Target, an acyl carrier protein from Actinomycetes: MASIPQLGALEIAPLARDAWTEVLGHDRFTDQDFFFSVGGNSLAAIRLMRLLGGQLGVRLPVRMLFEQQSVELLAETAAAHLRELAVEDGAEPSQVQEEQAR

Starting binder, a nanobody (VHH): EVQLVESGGGLVQPGGSLRLSCAASGFTFEILLMAWFRQAPGKEREFVAESVTEDYTDYGASVVGRFTMSRDDSKNTVYLQMNSLRAEDTAVYYCAAYVLVSPNRVSEYWGQGTLVTVSS

Co-folded model of the target and the binder:
Amino acid sequence: MASIPQLGALEIAPLARDAWTEVLGHDRFTDQDFFFSVGGNSLAAIRLMRLLGGQLGVRLPVRMLFEQQSVELLAETAAAHLRELAVEDGAEPSQVQEEQAR
Amino acid sequence: EVQLVESGGGLVQPGGSLRLSCAASGFTFEILLMAWFRQAPGKEREFVAESVTEDYTDYGASVVGRFTMSRDDSKNTVYLQMNSLRAEDTAVYYCAAYVLVSPNRVSEYWGQGTLVTVSS
């Protein structure tokens, strides 16, 4: 079982907002703004999804941001992704990623 | 307008290999991400692989270790090398791209698909 509690979109949104701020280097956006409209680029998208995934204890595909380009949409989709992984949690000891502070 | 053209599909025996190509053209700024998806009859479209840079490629669980995505940026082309093919890999394979179409707008484009059949 994953060591992170099952989080919904409401709990993930502030984590995503903080990750956006870190990666973009500013906080001049709303939860409805699109990442690429407020200074995002492909390399920033990679860093963002690695940072958020690390906080959630899972791997997040980068295309998720391209498909769900705002904080609120990303949080909803990340929550759905965690639920999907929880269905698989009894079989995959290699799901945990250790890329940042580790 | 942005166009994506897949090629390389065909009939192959189980255990065989096939290489798909997707050439992109008609974009003004840049391609931010390219991906492969597939759709078998009666099933939903399934993620296969994505590439953002030469250092970032990701794969669907059903194909990891067997498929390799690569790119030739001089031709704006991505490839999908498919090894150890199985009957379950039979599908129409689609190329997709997320393209910067103006300084702050990203749009999604799809190719027409190429059929891969894995059968004895």

Residues are numbered sequentially along each chain, without an antibody numbering scheme. All structures and effects described here were computed, and none was confirmed by experiment.

The site combined a hydrophobic surface on the target's helices (F36, I46, V62, F66) with polar and charged neighbors (S37, S42, R63, E67) and a loop running from R59 to P61. The binder's CDR1 leucines, L32 and L33, together covered target F36, V62, R63 and F66. In CDR2, V52 and Y56 lay against target I46 and V62, while E50 and D58 formed salt bridges with target R63 and R59, respectively. CDR3 met target F66 and E67 through Y98, S37 through N104, and F36 through V106.

Each step made one or more replacements in the parent, meaning the best design up to that point.

## Step 1: Y56I

Variant Y56I was predicted to be affinity-lowering. In the parent, Y56 lay against target I46 and V62 and hydrogen-bonded to the V62 backbone. Isoleucine is hydrophobic but shorter and has no hydroxyl, so it probably could not serve both roles. The variant could not be placed reliably on the target.

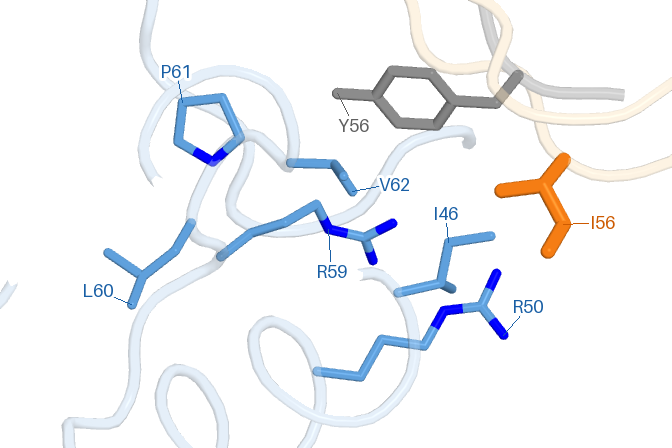
Y56I near target I46, R50 and R59 to V62, with the old side chain in gray, the new one in orange and target residues in blue. Here and below, any dashes link polar atoms that lie close in one sampled model; only those that persist from model to model count as bonds in the text.

## Step 2: Y56R+Y98H

The Y56R+Y98H mutant was expected to bind far less avidly than the parent. It changed the tyrosine on target I46 and V62 and the one on target F66 and E67. Arginine brought charge to a hydrophobic patch and histidine offered a smaller ring, but no dependable pose emerged, and their effects could not be separated.

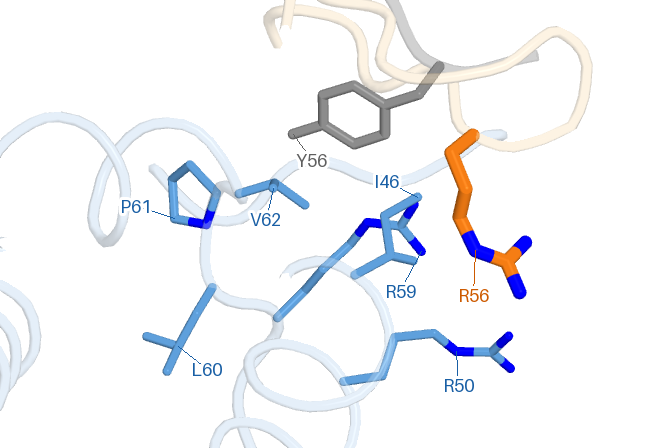
Y56R beside target I46, R50 and R59 to V62.

## Step 3: T57I

The computed outcome of T57I for engagement of the target was essentially no change. Binder T57 only grazed target R59, and isoleucine made no persistent contact, suggesting that this CDR2 side chain contributed little. The starting design remained the parent.

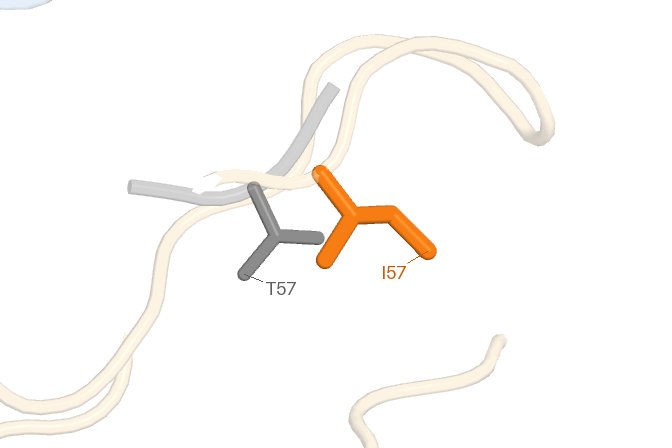
T57I, with no target residue near enough to be drawn.

## Step 4: L33F+D58Y

With L33F+D58Y in place, predicted binding fell. Binder L33 had nestled against target V62, R63 and F66, and D58 had paired with target R59. Both replacements added aromatic bulk, and D58Y also removed a charge. The complex was too uncertain to show whether one or both were responsible.

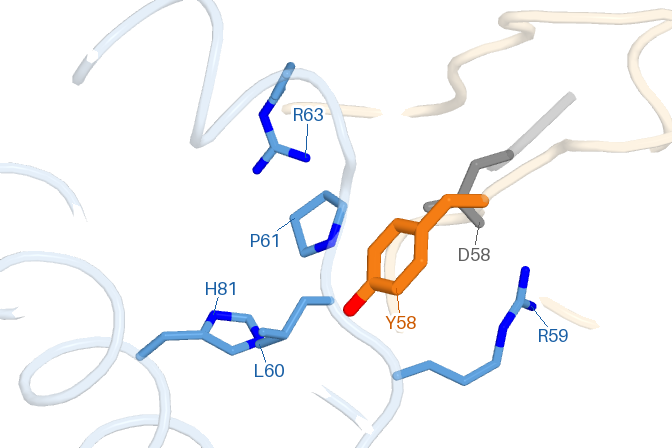
D58Y near target R59, L60, P61, R63 and H81.

## Step 5: Y56A+N104L

The Y56A+N104L variant was modelled as associating far less readily than the parent. Alanine removed the ring and hydroxyl that had engaged target I46 and V62, while leucine replaced a polar CDR3 residue lying against target S37. No reliable pose was obtained. The loss was consistent with a need for Y56, although N104L may have contributed.

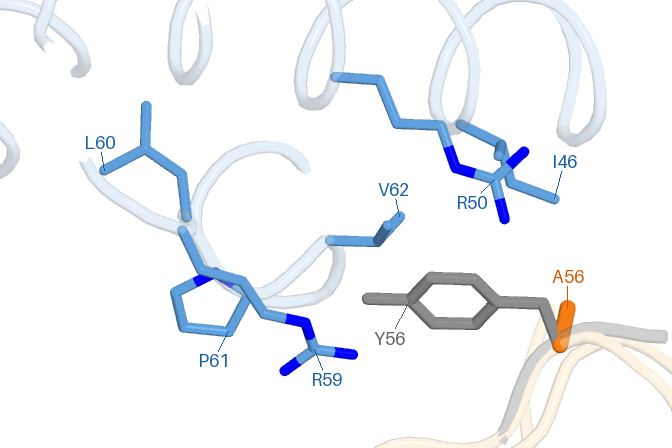
Y56A overlaid on the parent's pose, beside target I46, R50 and R59 to V62.

## Step 6: D58Y

On this prediction, D58Y alone would make binding stronger. The salt bridge to target R59 gave way to a ring lying along R59, L60 and P61. The binder's neighboring residues also engaged this loop: E50 touched P61, Y56 hydrogen-bonded to the L60 backbone, and the T57 backbone bonded to R59. Some contacts with target S42 and S37 were lost.

Broad packing against the loop apparently outweighed an exposed ion pair, which must compete with water. The result also pointed to L33F as the liability in step 4. The D58Y variant became the parent.

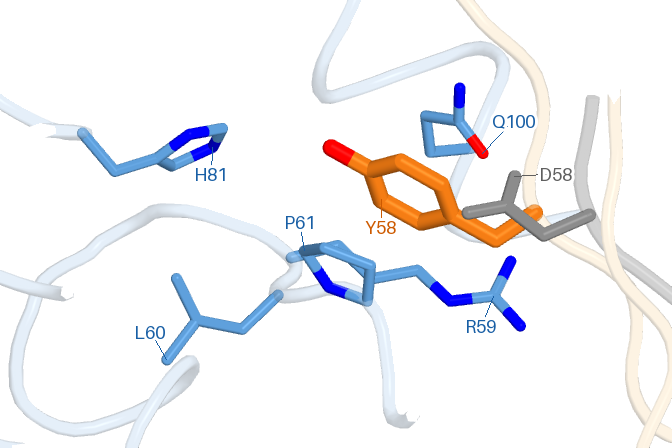
D58Y near target R59, L60, P61, H81 and Q100.

## Step 7: E50Q+R105I

Variant E50Q+R105I was classed as affinity-lowering in the prediction. Binder E50 had formed a salt bridge with target R63 and hydrogen bonds to the backbone of V62 and R63. The variant adopted a different pose, with Q50 beside target F34 and Q69. Binder R105 had made no lasting contact, and I105 only brushed target I46 and V62. Loss of the E50 charge was the likelier cause, though it was not tested alone.

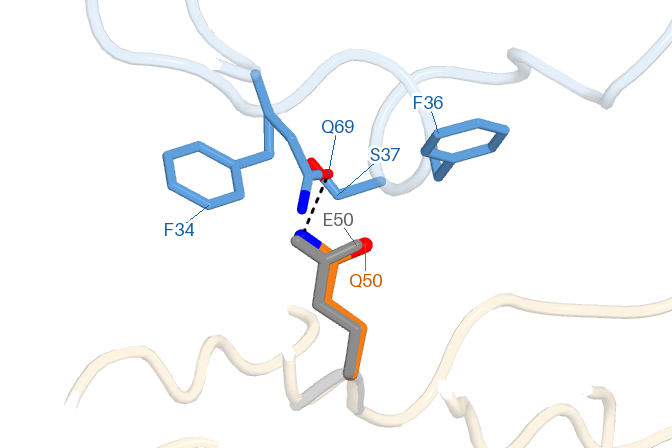
E50Q near target F34, F36, S37 and Q69, with the parent overlaid on the new pose.

## Step 8: Y58I

The Y58I mutant was expected to bind less avidly than the parent. Tyrosine had spanned target R59, L60 and P61, whereas isoleucine reached only P61. The hydrogen bonds from binder Y56 and T57 to that loop also disappeared. Hydrophobicity alone seemed insufficient without the reach of a flat ring.

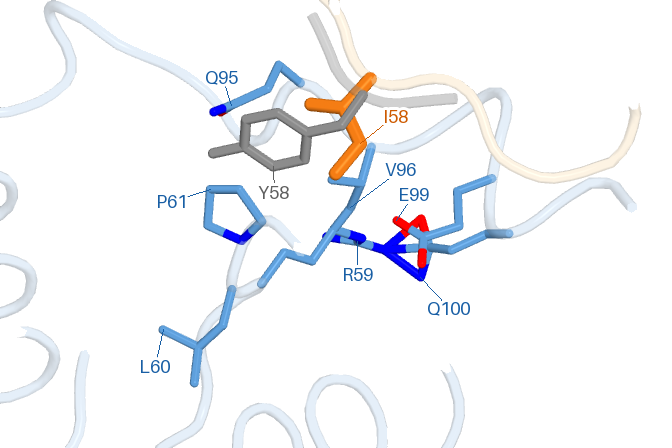
Y58I near target R59 to P61 and the tail residues Q95, V96, E99 and Q100.

## Step 9: Y56F+Y58F

The predicted outcome of Y56F+Y58F was a large loss. Both rings remained but lost their hydroxyls, and the pose shifted. Binder F56 still touched target I46 and V62, and now R50, but could not hydrogen-bond to the backbone of L60 or V62. Binder F58 kept target R59 and P61 but lost L60, and CDR3 lost hydrogen bonds to target S37. At least one hydroxyl therefore appeared important, with the contacts favoring that of Y56.

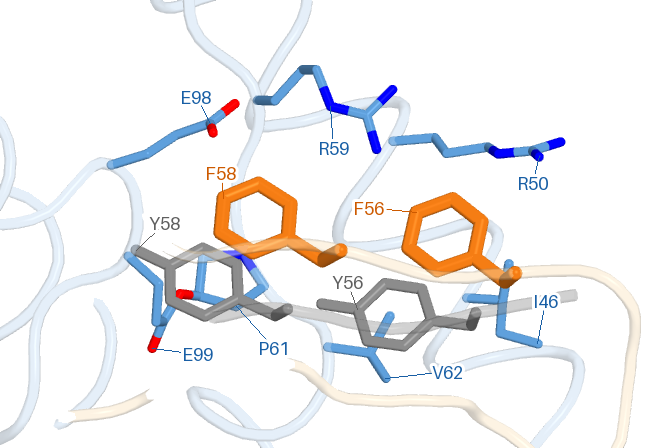
Y56F+Y58F near target I46, R50, R59, P61, V62, E98 and E99.

## Step 10: L33Q

With L33Q in place, computed binding fell sharply. Leucine had occupied the space beside target V62, R63 and F66. Glutamine is similar in size, but its amide is costly to bury without hydrogen-bonding partners, which plausibly made it a poor fit. The variant's position on the target was unresolved.

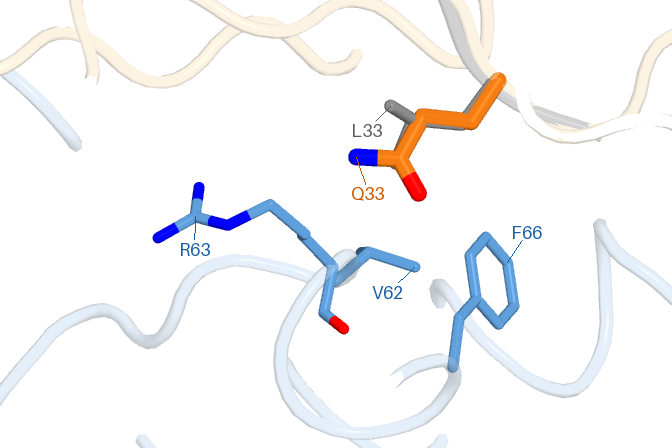
L33Q overlaid on the parent's pose, beside target V62, R63 and F66.

## Step 11: Y58T

The Y58T variant was predicted to associate less readily than the parent. Threonine scarcely reached target R59 and left L60 and P61 uncovered. Binder L33 lost contact with target V62, and E50 lost both its contact with P61 and its bond to the V62 backbone. As in step 8, a smaller residue at 58 seemed to loosen neighboring interactions.

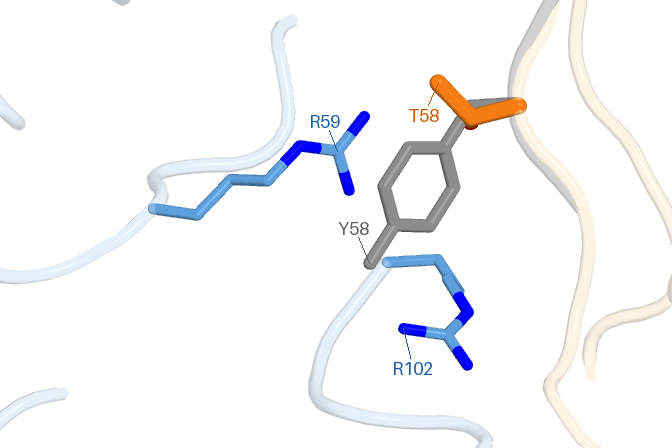
Y58T near target R59 and R102, with the parent overlaid on the new pose.

## Step 12: Y58N+N104D

According to the model, Y58N+N104D would make binding much weaker. Asparagine removed the ring from the target's R59 to P61 loop. Aspartate introduced a charge where binder N104 had touched target F34 and hydrogen-bonded to S37. Either could have been harmful, and no trustworthy pose was available to distinguish them.

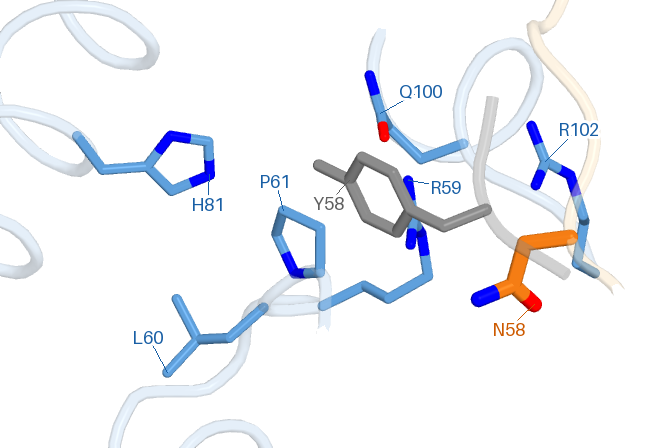
Y58N near target R59, L60, P61, H81, Q100 and R102.

## Step 13: Y98K

Variant Y98K was computed to be affinity-lowering. Binder Y98 had rested on target F66 and E67 and hydrogen-bonded to E67. Lysine might have paired with that glutamate, but it made only glancing contact with either residue, and binder L33 lost target V62. The position appeared to need a broad ring more than a complementary charge.

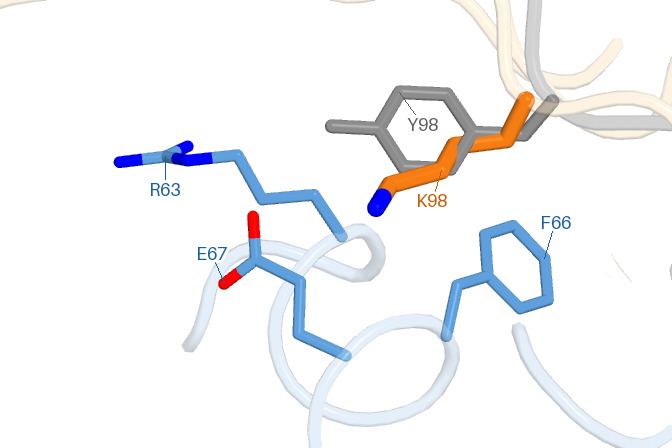
Y98K beside target R63, F66 and E67.

## Step 14: Y59R

The Y59R mutant was expected to bind less avidly than the parent. Binder Y59 had only skimmed Q100 in the target's C-terminal tail, and arginine formed a salt bridge with target E98 nearby. However, the pose shifted, binder Y56 lost its bonds to the backbone of target L60 and V62, and binder L100 left target F36. The peripheral ion pair apparently did not compensate.

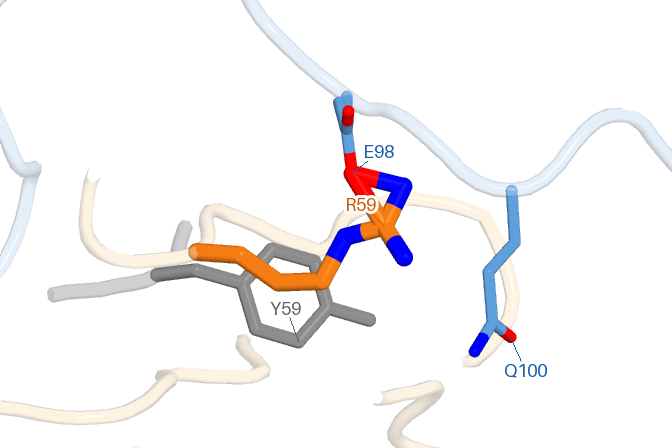
Y59R near target E98 and Q100.

## Step 15: Y56W

The modelled outcome of Y56W for engagement of the target was a loss. Tryptophan kept contact with target I46, R59 and V62 and added R50, but made neither of the tyrosine's bonds to the L60 and V62 backbone. CDR3 also lost contacts with target F36 and S37. Every replacement at 56 had removed the hydroxyl and accompanied a predicted loss, suggesting that packing could not substitute for it.

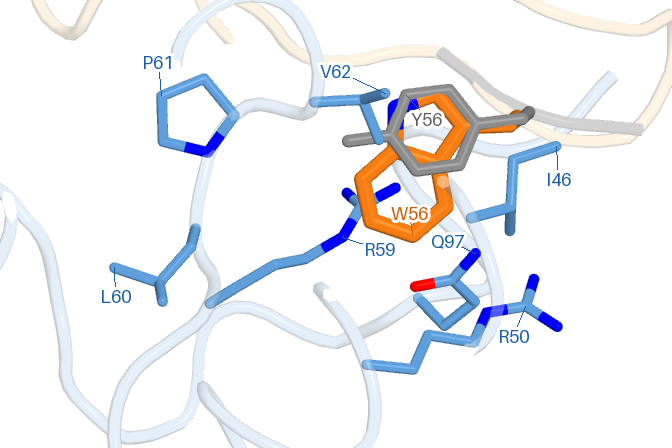
Y56W near target I46, R50, R59 to V62 and Q97.

## Step 16: L32Q+E50V

With L32Q+E50V in place, predicted binding dropped steeply. Glutamine replaced a leucine lying on target F36 and F66, while valine removed the carboxylate that had engaged target R63 and the adjacent backbone. The binder could not be positioned with confidence. The result agreed with step 7 in suggesting a need for E50, but did not isolate it.

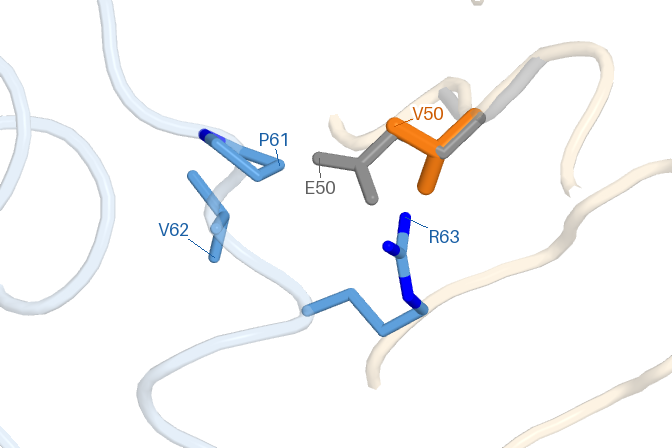
E50V overlaid on the parent's pose, beside target P61, V62 and R63.

## Step 17: L33R

The L33R variant was computed to associate far less readily than the parent. Arginine still touched target R63 and F66 but lost V62, and binder E50 lost its salt bridge to R63 and its bond to the V62 backbone. New contacts with target S42 and I46 did not make up for this. A positive charge beside R63 probably disturbed the E50 pairing. Together with L33F and L33Q, this suggested a space suited to a compact, nonpolar side chain.

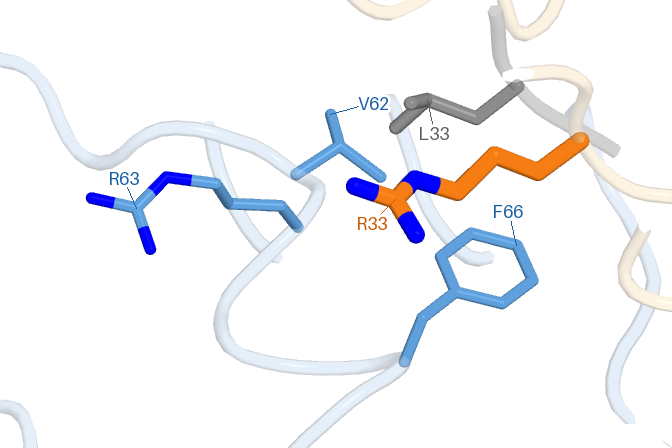
L33R beside target V62, R63 and F66.

## Step 18: L32E+T57Q

On this prediction, L32E+T57Q would make binding stronger. Binder E32 gave up the leucine's contact with target F36 but kept F66 and hydrogen-bonded to target S42, a suitable donor for a carboxylate. Binder Q57 retained the bond from its backbone to target R59. The bonds from binder Y56 to target L60 and from N104 to S37 were lost. The new S42 bond offered a plausible explanation, although neither replacement was tested alone. Both were carried into the new parent.

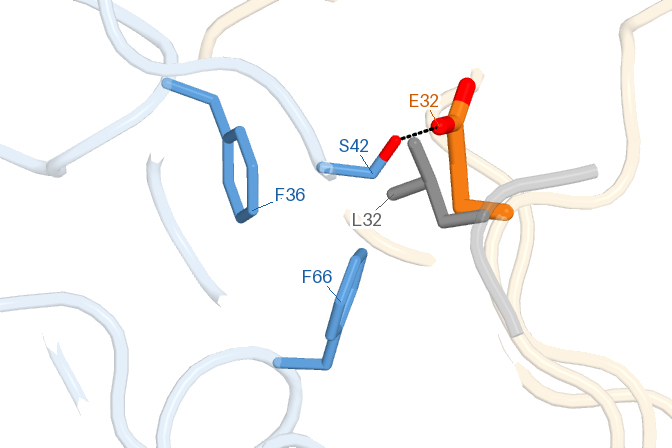
L32E beside target F36, S42 and F66.

## Step 19: R105L+E108T

Variant R105L+E108T was predicted to be affinity-enhancing. In CDR3, R105 had made only marginal contact with target Q69, and E108 had lain close to the like-charged target E67. Neither new side chain made a stable contact with the target. Relief of repulsion from E67 may have helped, but an indirect effect of R105L could not be excluded. Both replacements were retained.

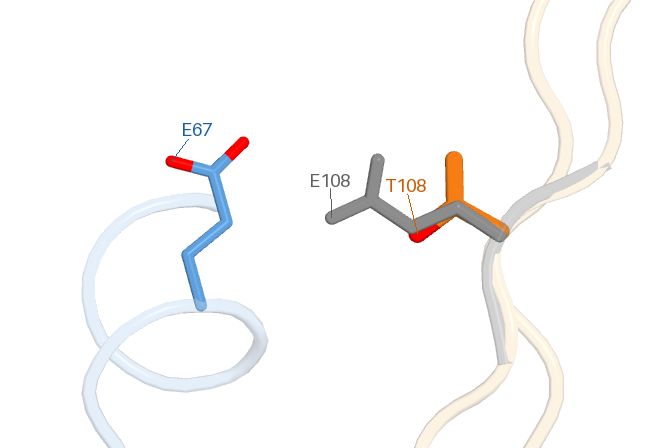
E108T near target E67.

## Final design and target preferences

The best design carried L32E+T57Q+D58Y+R105L+E108T. It had a confidently modelled interface and was predicted to bind far better than the starting design.

Final sequence: EVQLVESGGGLVQPGGSLRLSCAASGFTFEIELMAWFRQAPGKEREFVAESVTEDYQYYGASVVGRFTMSRDDSKNTVYLQMNSLRAEDTAVYYCAAYVLVSPNLVSTYWGQGTLVTVSS

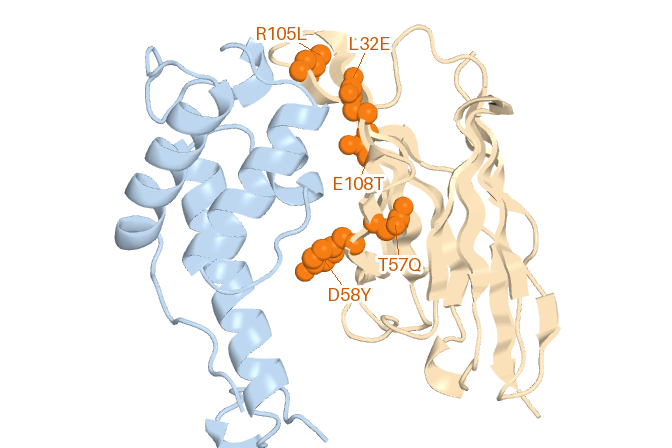
The final complex, with the target in pale blue, the binder in pale orange and side chains that differ from the start as orange spheres.

The predictions favored a binder centered on the target's R59 to E67 segment. At binder position 33, they favored leucine against target V62, R63 and F66. At 50, they supported a glutamate that paired with R63 and bonded to the adjacent backbone. Tyrosine was preferred at 56, to cover target I46 and V62 while bonding to the backbone; at 58, to lie along R59 to P61; and at 98, to meet F66 and E67.

At the margins, the favored design had glutamate at 32 beside target S42 and a neutral residue at 108 near target E67, though each was introduced with a second replacement. Binder positions 57 and 105 appeared more tolerant of change.

The predictions argued against bulk, polarity or positive charge at 33, loss of the hydroxyl at 56, a small side chain at 58, and probably loss of the charge at 50. Lysine at 98 and arginine at 59 were also disfavored, despite acidic target residues nearby. Overall, this target favored close packing combined with hydrogen bonds to its backbone over added ion pairs at the edge of the site.